# An antibody Fv against a Bacillales group-specific protein, one mutation at a time

The starting design was a 230-residue antibody Fv, modelled against a helix and nearby loops of its target, a group-specific protein from Bacillales.

Target sequence: MGNIYSAQNIAAYFIYELNEQRVFINSEALQHLLAKVEMDWKSRFGHSAFSENVSSLTTSKYAVKEVYEAYKECGECHLQIPAKEWHLEYGKFQLVHRPYGVPAFTADEQMLINNIIAKYREVILKKVS

Starting design: VH: QVELVQSGAEVKKPGESLKISCKGSGYSFTYFLIGWVRQAPGKGLEWMGEIGPLRSRTEYSPSFQGQVTISADKSISTAYLQWSSLKASDTAMYYCARLDYDYNAYAYWGQGTLVTVSS VL: DIALTQPASVSGSPGQSITISCTGTSSDLLSYNYLSWYQQHPGKAPKLMIYEVSKRISGVSNRFSGSKSGNTASLTISGLQAEDEADYYCSSGAYDVKIEVFGGGTKLTVL

A model of the two together, with the target as the first chain:
Amino acid sequence: MGNIYSAQNIAAYFIYELNEQRVFINSEALQHLLAKVEMDWKSRFGHSAFSENVSSLTTSKYAVKEVYEAYKECGECHLQIPAKEWHLEYGKFQLVHRPYGVPAFTADEQMLINNIIAKYREVILKKVS
Amino acid sequence: QVELVQSGAEVKKPGESLKISCKGSGYSFTYFLIGWVRQAPGKGLEWMGEIGPLRSRTEYSPSFQGQVTISADKSISTAYLQWSSLKASDTAMYYCARLDYDYNAYAYWGQGTLVTVSS
Amino acid sequence: DIALTQPASVSGSPGQSITISCTGTSSDLLSYNYLSWYQQHPGKAPKLMIYEVSKRISGVSNRFSGSKSGNTASLTISGLQAEDEADYYCSSGAYDVKIEVFGGGTKLTVL
Repeated sequence: MGNIYSAQNIAAYFIYELNEQRVFINSEALQHLLAKVEMDWKSRFGHSAFSENVSSLTTSKYAVKEVYEAYKECGECHLQIPAKEWHLEYGKFQLVHRPYGVPAFTADEQMLINNIIAKYREVILKKVS
Repeated sequence: QVELVQSGAEVKKPGESLKISCKGSGYSFTYFLIGWVRQAPGKGLEWMGEIGPLRSRTEYSPSFQGQVTISADKSISTAYLQWSSLKASDTAMYYCARLDYDYNAYAYWGQGTLVTVSS
Repeated sequence: DIALTQPASVSGSPGQSITISCTGTSSDLLSYNYLSWYQQHPGKAPKLMIYEVSKRISGVSNRFSGSKSGNTASLTISGLQAEDEADYYCSSGAYDVKIEVFGGGTKLTVL
């Protein structure tokens, strides 16, 4: 029925995947992708994908405030790695500062995300030509 | 800063196996594509393929599909190029290179590994 | 069948301008601005000089310029100098099949 994830982890997934596909992504594009997730997840699964609150998609410049704050300083720059979080490393009892990890999407969730990426990629590559 | 250090030169006989390495430092290895490029003596550059270390997703040039294996161990920030059975025609310089996503091009190169395969 | 064709060699005298061409076998290959130029001196790794057809890497002399017209990209070196003697490669991605392609390379001789 569609899981709920941190928007930071879904943002990290987009950053990782689009970089691996050699496709441009900046802070603004990231927010548009999150907005598409909100719309399509609600349509498919009946609820938001995000554990965070989602801003008004018609009046706000961002979909998820926490992600906006994490990436706003890059501006229009390409996002090469995700924002970092503090993580407890088991076995060592140490906090480490590392990029956000990616969700373990179910097959249905992955298909939805893949479709969003495919449409974005089609648009961005056509725009360059 | 960003540095790619490759394993040393190799002298091998036909039929032997070989695995050469490329260790990345000065950046977050997991997130960046590493490509492998061959240059036979006196010849041009040939793209062999690339790997995304996070999920070990590989892409191969059609000319090299099934001829080599590209892999990575992100726990030690190292990419590999491997042959199960070397041929004399594998004699070449082999470079690893890291993609820069701002340039969409290989901006960082290893020093090269010379592989010589002869009887 | 994706290939980038370059002349095997080009020569010029110091102070002259020369142009190295890079022609794709498919018009789709050069439809996008994902073309780069690399310089390689003997015994050295390649060095990225130009990206996105015409943008210079920081520290690359403005004597190097890139352009594209139709299915042909060009690298122009003005004010030719002895240290420009090297091999030059164009490179581009073929996104339909997710591969990268290098041109055959052009040996520049400075006479």

Every structure and outcome here was computed, and none was measured. Positions are numbered sequentially along each chain, without an antibody numbering scheme, and binder residues are marked VH or VL.

VH made most of the contacts. Its Y31, F32 and L54 lay on a patch formed by target Y16, Q80, I81 and P99, while its R55 and R57 faced the acidic pair of target E17 and E20. Target R22 formed salt bridges with VH E50 and VL E100 and was flanked by CDR-H3, which also reached target N19, H78 and Q80. VL Y32 and Y34 rested on target L125.

## Step 1: VH position 106

Y to F at VH position 106 seemed to diminish predicted affinity relative to the starting design. This CDR-H3 tyrosine had hydrogen-bonded to target R22, and the variant could not be placed reliably on the target. Phenylalanine keeps the ring and lacks only the hydroxyl, so that hydrogen bond probably mattered.

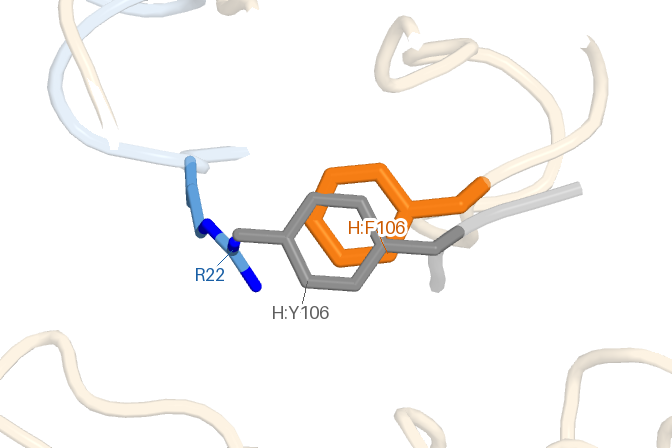
Y to F at VH position 106 beside target R22, with the old side chain in gray, the new one in orange and the target in blue. Only one of the repeated predictions is pictured each time, with dashes for its possible hydrogen bonds; only those that persist from model to model count as bonds in the text.

## Step 2: VH position 31

Predicted binding after Y to T at VH position 31 was far worse than that of the best design so far. From CDR-H1, the tyrosine had nestled against target Y16, I81 and P99. No dependable pose emerged with threonine, which is probably too short to cover this largely hydrophobic patch.

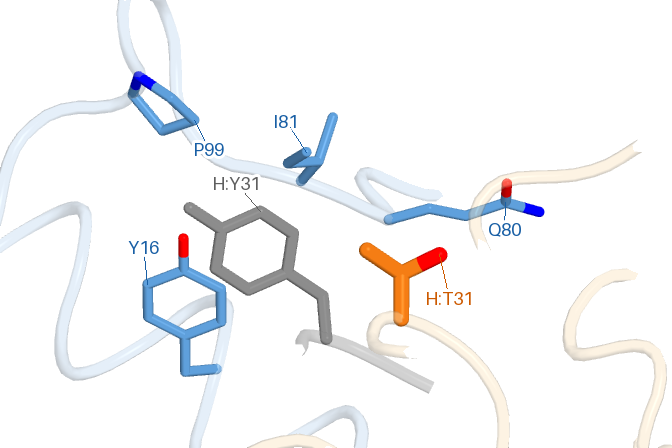
Y to T at VH position 31, with target Y16, Q80, I81 and P99.

## Step 3: VH position 52

G to R at VH position 52 sent predicted binding down against the best design so far. The glycine, in CDR-H2, had only grazed target E20. The variant's placement was uncertain, but a long side chain may not fit where there had been none, even with a charge complementary to the glutamate.

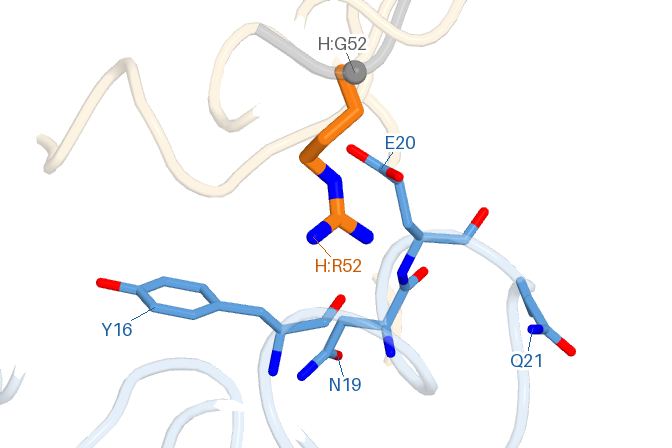
G to R at VH position 52, overlaid on the earlier design's pose, with target Y16, N19, E20 and Q21.

## Step 4: VH position 52

Following G to D at VH position 52, the complex showed greatly impaired predicted binding. The model again found no convincing arrangement. Aspartate would bring a negative charge close to target E20, and since both charges fared poorly here, crowding is the likelier shared cause, with repulsion perhaps adding to it.

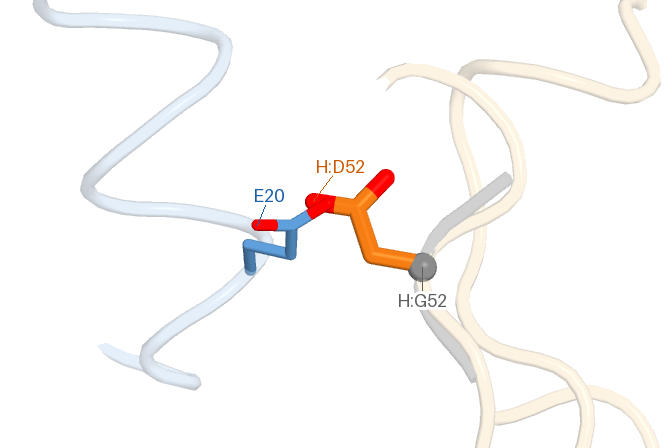
G to D at VH position 52, overlaid on the earlier design's pose, with target E20.

## Step 5: VH position 33

L to F at VH position 33 appeared to cut predicted affinity sharply. The CDR-H1 leucine had leaned on target E20, and the variant had no well-defined binding mode. Both side chains are hydrophobic, which suggests that the larger, rigid ring was a poor fit against the target helix.

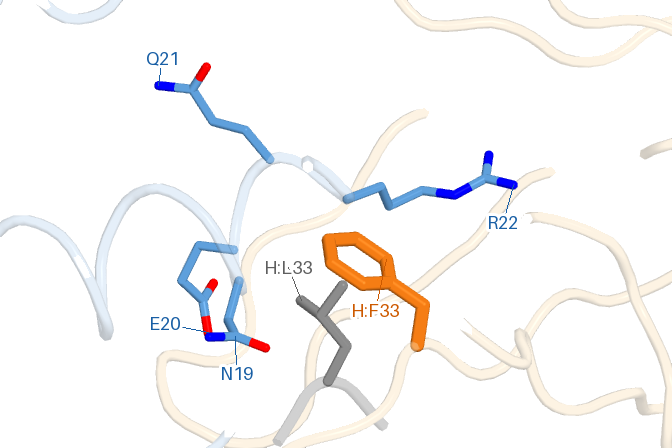
L to F at VH position 33, with target N19, E20, Q21 and R22.

## Step 6: VH position 101

After Y to P at VH position 101, computed binding was worse than that of the best design so far. The tyrosine had lain against target N19, H78 and Q80, whereas the proline's contacts could not be assigned with confidence. Proline restricts the backbone and has no amide hydrogen to donate, so it may have disturbed how CDR-H3 met the target.

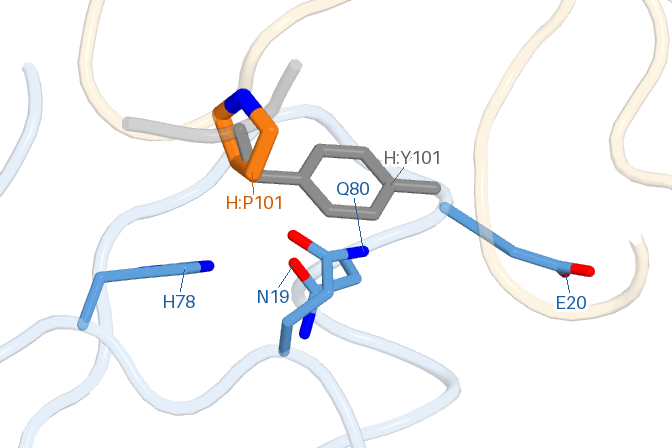
Y to P at VH position 101, with target N19, E20, H78 and Q80.

## Step 7: VH position 104

N to E at VH position 104 took predicted binding far below the best design so far. The CDR-H3 asparagine had sat against target R22, and the variant gave no trustworthy pose. Glutamate beside arginine looks attractive, but VH E50 and VL E100 already paired with that charge, and another acid may have repelled them.

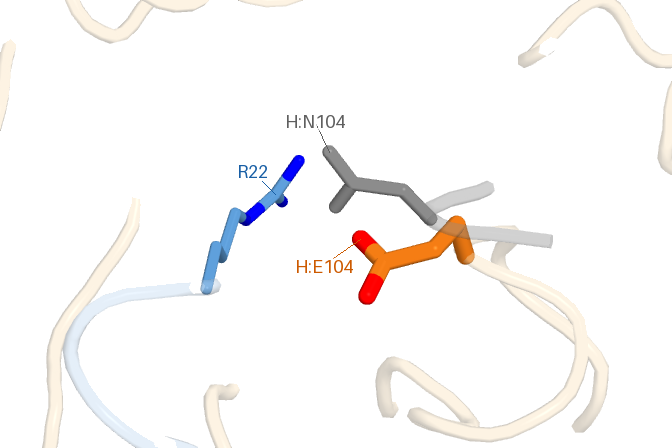
N to E at VH position 104, with target R22.

## Step 8: VH position 99

Following L to G at VH position 99, modelled binding was severely impaired. The leucine had pressed against target R22, and without it the complex was poorly defined. Glycine probably removed a wall of the pocket around the arginine and may also have loosened CDR-H3. The starting design remained the best design so far.

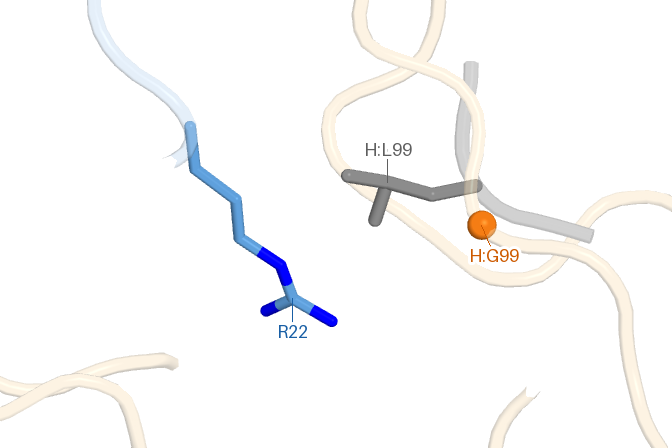
L to G at VH position 99, with target R22.

## Step 9: VH position 102

D to Q at VH position 102 seemed to enhance predicted affinity greatly, and the mutation was carried forward. The aspartate had hydrogen-bonded to target Q80. Glutamine only brushed target H78 and Q80, while nearby VH D100 took up a hydrogen bond to that same Q80.

These contacts alone do not explain so large a gain. Removing a negative charge near VH D100 may have let CDR-H3 settle differently, or lowered the cost of shedding water on binding.

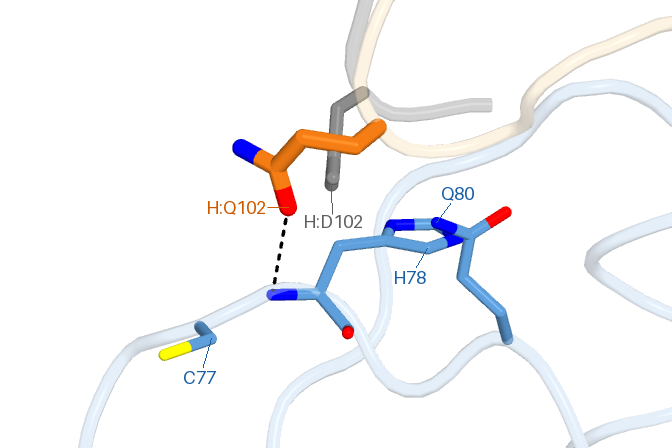
D to Q at VH position 102, with target C77, H78 and Q80.

## Step 10: VH position 101

Predicted binding after Y to N at VH position 101 was better than that of the best design so far, and the mutation was kept. Like tyrosine, asparagine touched target N19 and H78 and bonded through its own backbone to target Q80. It added hydrogen bonds to the backbone of target N19 and to target Q80.

Elsewhere, VH D100 lost its bond to target Q80 and the VH Y31 backbone gained one, while VL N33 and Y34 picked up contacts with target V128 and L125, respectively. A compact amide apparently suited this polar surface, without the backbone restrictions of proline.

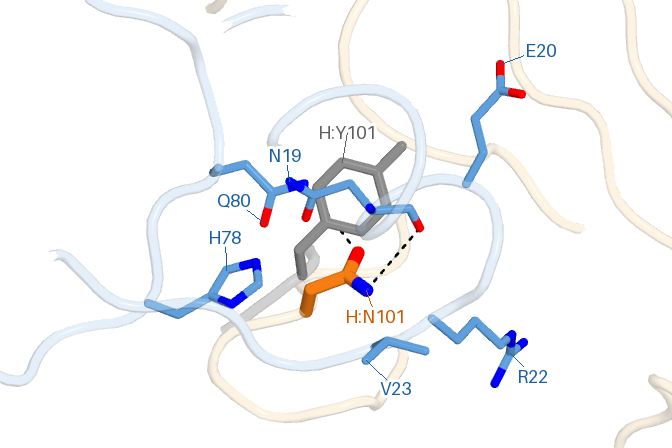
Y to N at VH position 101, with target N19, E20, R22, V23, H78 and Q80.

## Step 11: VL position 93

G to Y at VL position 93 moved predicted binding up, giving a new best design so far. The CDR-L3 glycine had made no consistent contact, whereas tyrosine lay against target R22. An aromatic ring is a good partner for arginine and plausibly filled out its pocket.

VL Y95 also traded a backbone hydrogen bond with target R121 for a bond to the backbone of target R22. VH N101 exchanged its side-chain bond to target Q80 for one to target N19.

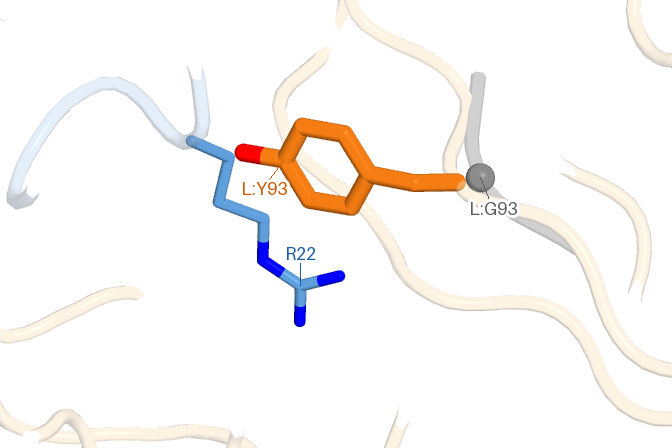
G to Y at VL position 93, with target R22.

## Step 12: VH position 28

Following S to Y at VH position 28, the complex showed essentially unchanged predicted binding, and the mutation was not kept. The CDR-H1 serine had scarcely reached target I81. Tyrosine covered target I81 and K84 and hydrogen-bonded to the lysine, while VH Y31 gained contact with target P82 and VH R55 with target Y16. The added contacts may have merely offset the cost of immobilizing a large side chain.

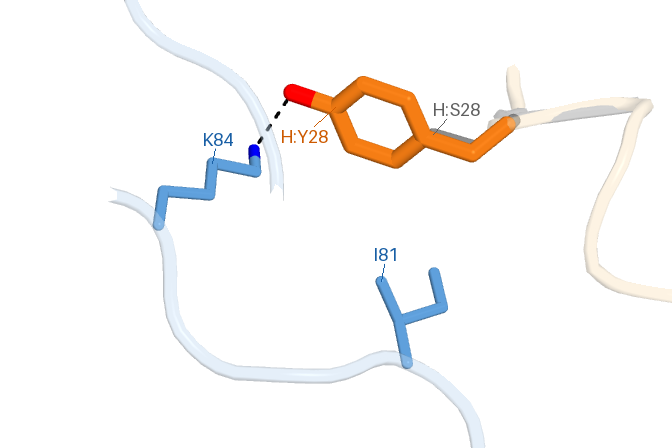
S to Y at VH position 28, with target I81 and K84.

## Step 13: VH position 28

S to V at VH position 28 seemed to leave predicted affinity intact, so serine stayed. Valine sat more fully on target I81, and VH Y31 again reached target P82. VH N101 shifted a hydrogen bond from target N19 to Q80, and VH Q102 lost its packing against target H78. With serine, tyrosine and valine all comparable, this position appeared permissive.

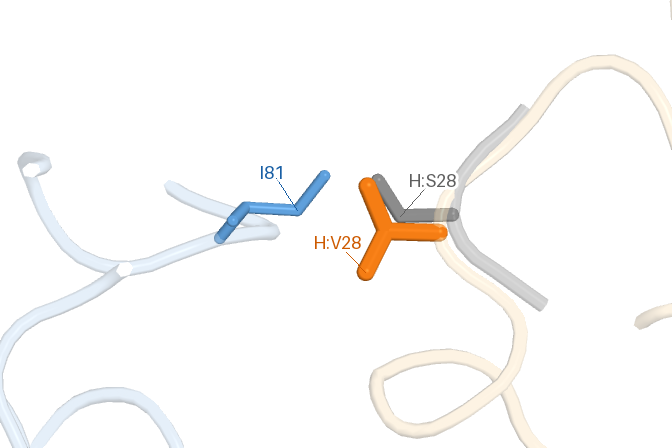
S to V at VH position 28, with target I81.

## Step 14: VL position 95

Computed binding after Y to F at VL position 95 was on par with that of the best design so far, which kept its tyrosine. Phenylalanine lost the hydrogen bond to the backbone of target R22 but still lay against target R22 and L125. Unlike the hydroxyl of VH Y106, this one in CDR-L3 looked dispensable.

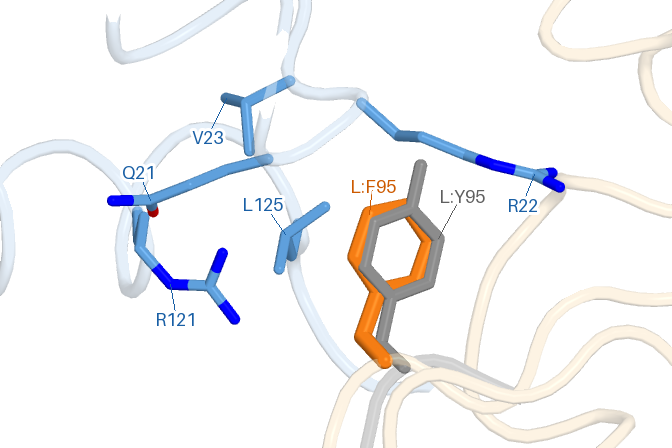
Y to F at VL position 95, with target Q21, R22, V23, R121 and L125.

## Step 15: VL position 32

Y to F at VL position 32 left predicted binding flat and was not adopted. The CDR-L1 tyrosine had rested along target L125, K126 and K127, but phenylalanine held no lasting contact. Meanwhile, VL Y95 gained packing and a backbone hydrogen bond with target R121. Either these compensated, or the contacts near the target's C-terminus contributed little.

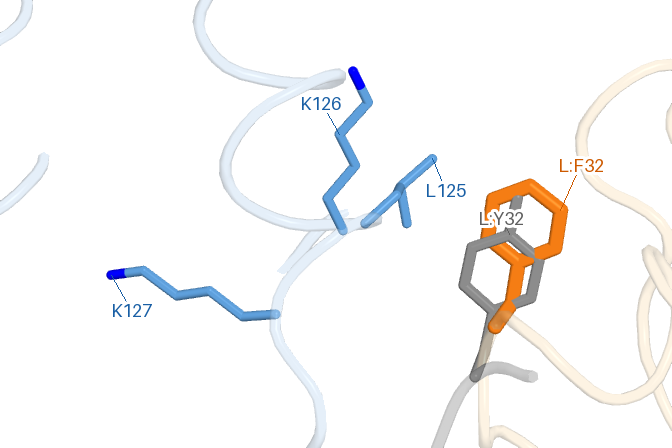
Y to F at VL position 32, with target L125, K126 and K127.

## Step 16: VH position 55

Following R to K at VH position 55, modelled binding was about the same, and arginine was retained. Its salt bridges from CDR-H2 to target E17 and E20 gave way to lysine packing against target Y16. VH Y31 also gained contact with target P82, and VH N101 with target R22. VH R57 paired with the same two glutamates, which may have cushioned the loss.

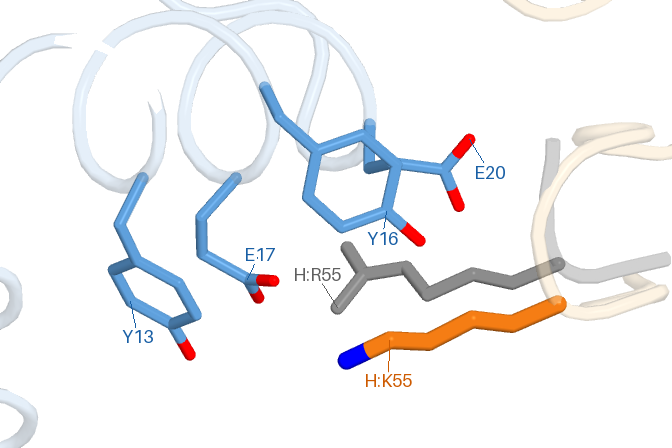
R to K at VH position 55, with target Y13, Y16, E17 and E20.

## Step 17: VH position 55

R to S at VH position 55 appeared to preserve predicted affinity, and the best design so far stood. A hydrogen bond to target E20 replaced the salt bridges. VH Y31 reached target P82, while VH N101 touched target R22 and moved a hydrogen bond from the backbone of target N19 to that of V23. A positive charge at VH position 55 therefore seemed unnecessary.

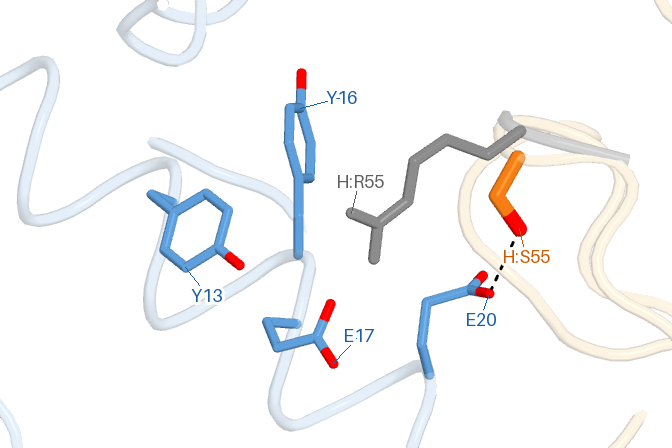
R to S at VH position 55, with target Y13, Y16, E17 and E20.

## The best design and what this target wants

The best design overall came from step 11 and ranked far above the start in predicted binding, with a confidently modelled interface. It combined D to Q at VH position 102, Y to N at VH position 101 and G to Y at VL position 93.

Final design: VH: QVELVQSGAEVKKPGESLKISCKGSGYSFTYFLIGWVRQAPGKGLEWMGEIGPLRSRTEYSPSFQGQVTISADKSISTAYLQWSSLKASDTAMYYCARLDNQYNAYAYWGQGTLVTVSS VL: DIALTQPASVSGSPGQSITISCTGTSSDLLSYNYLSWYQQHPGKAPKLMIYEVSKRISGVSNRFSGSKSGNTASLTISGLQAEDEADYYCSSYAYDVKIEVFGGGTKLTVL

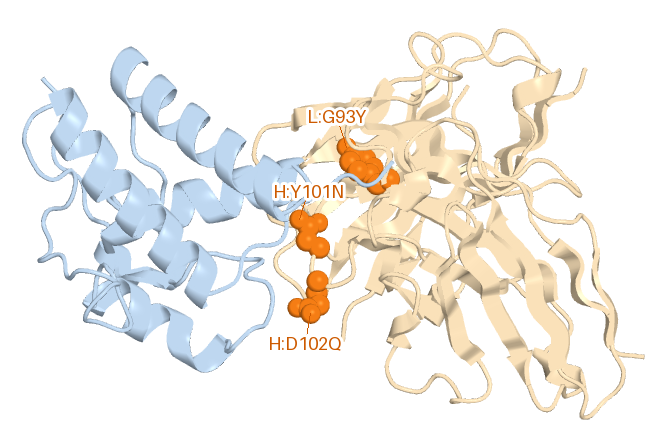
The whole final complex, with the target in pale blue, the binder in pale orange and the side chains that differ from the start as orange spheres.

The predictions favored a binder that enclosed target R22, with acids at VH E50 and VL E100, packing from VH L99 and VL Y93, and neutral hydrogen-bonding partners at VH N104 and Y106. They also favored a large aromatic at VH position 31 for the patch of target Y16, I81 and P99, and uncharged amides at VH positions 101 and 102 facing target N19, H78 and Q80. Beside target E20, leucine at VH position 33 and glycine at VH position 52 were preferred. VH positions 28 and 55 and VL positions 32 and 95 tolerated the mutations tried.

The predictions argued against added bulk at VH positions 33 and 52, acids at VH positions 52, 102 and 104, proline at VH position 101, and trimming VH Y31, L99 or Y106.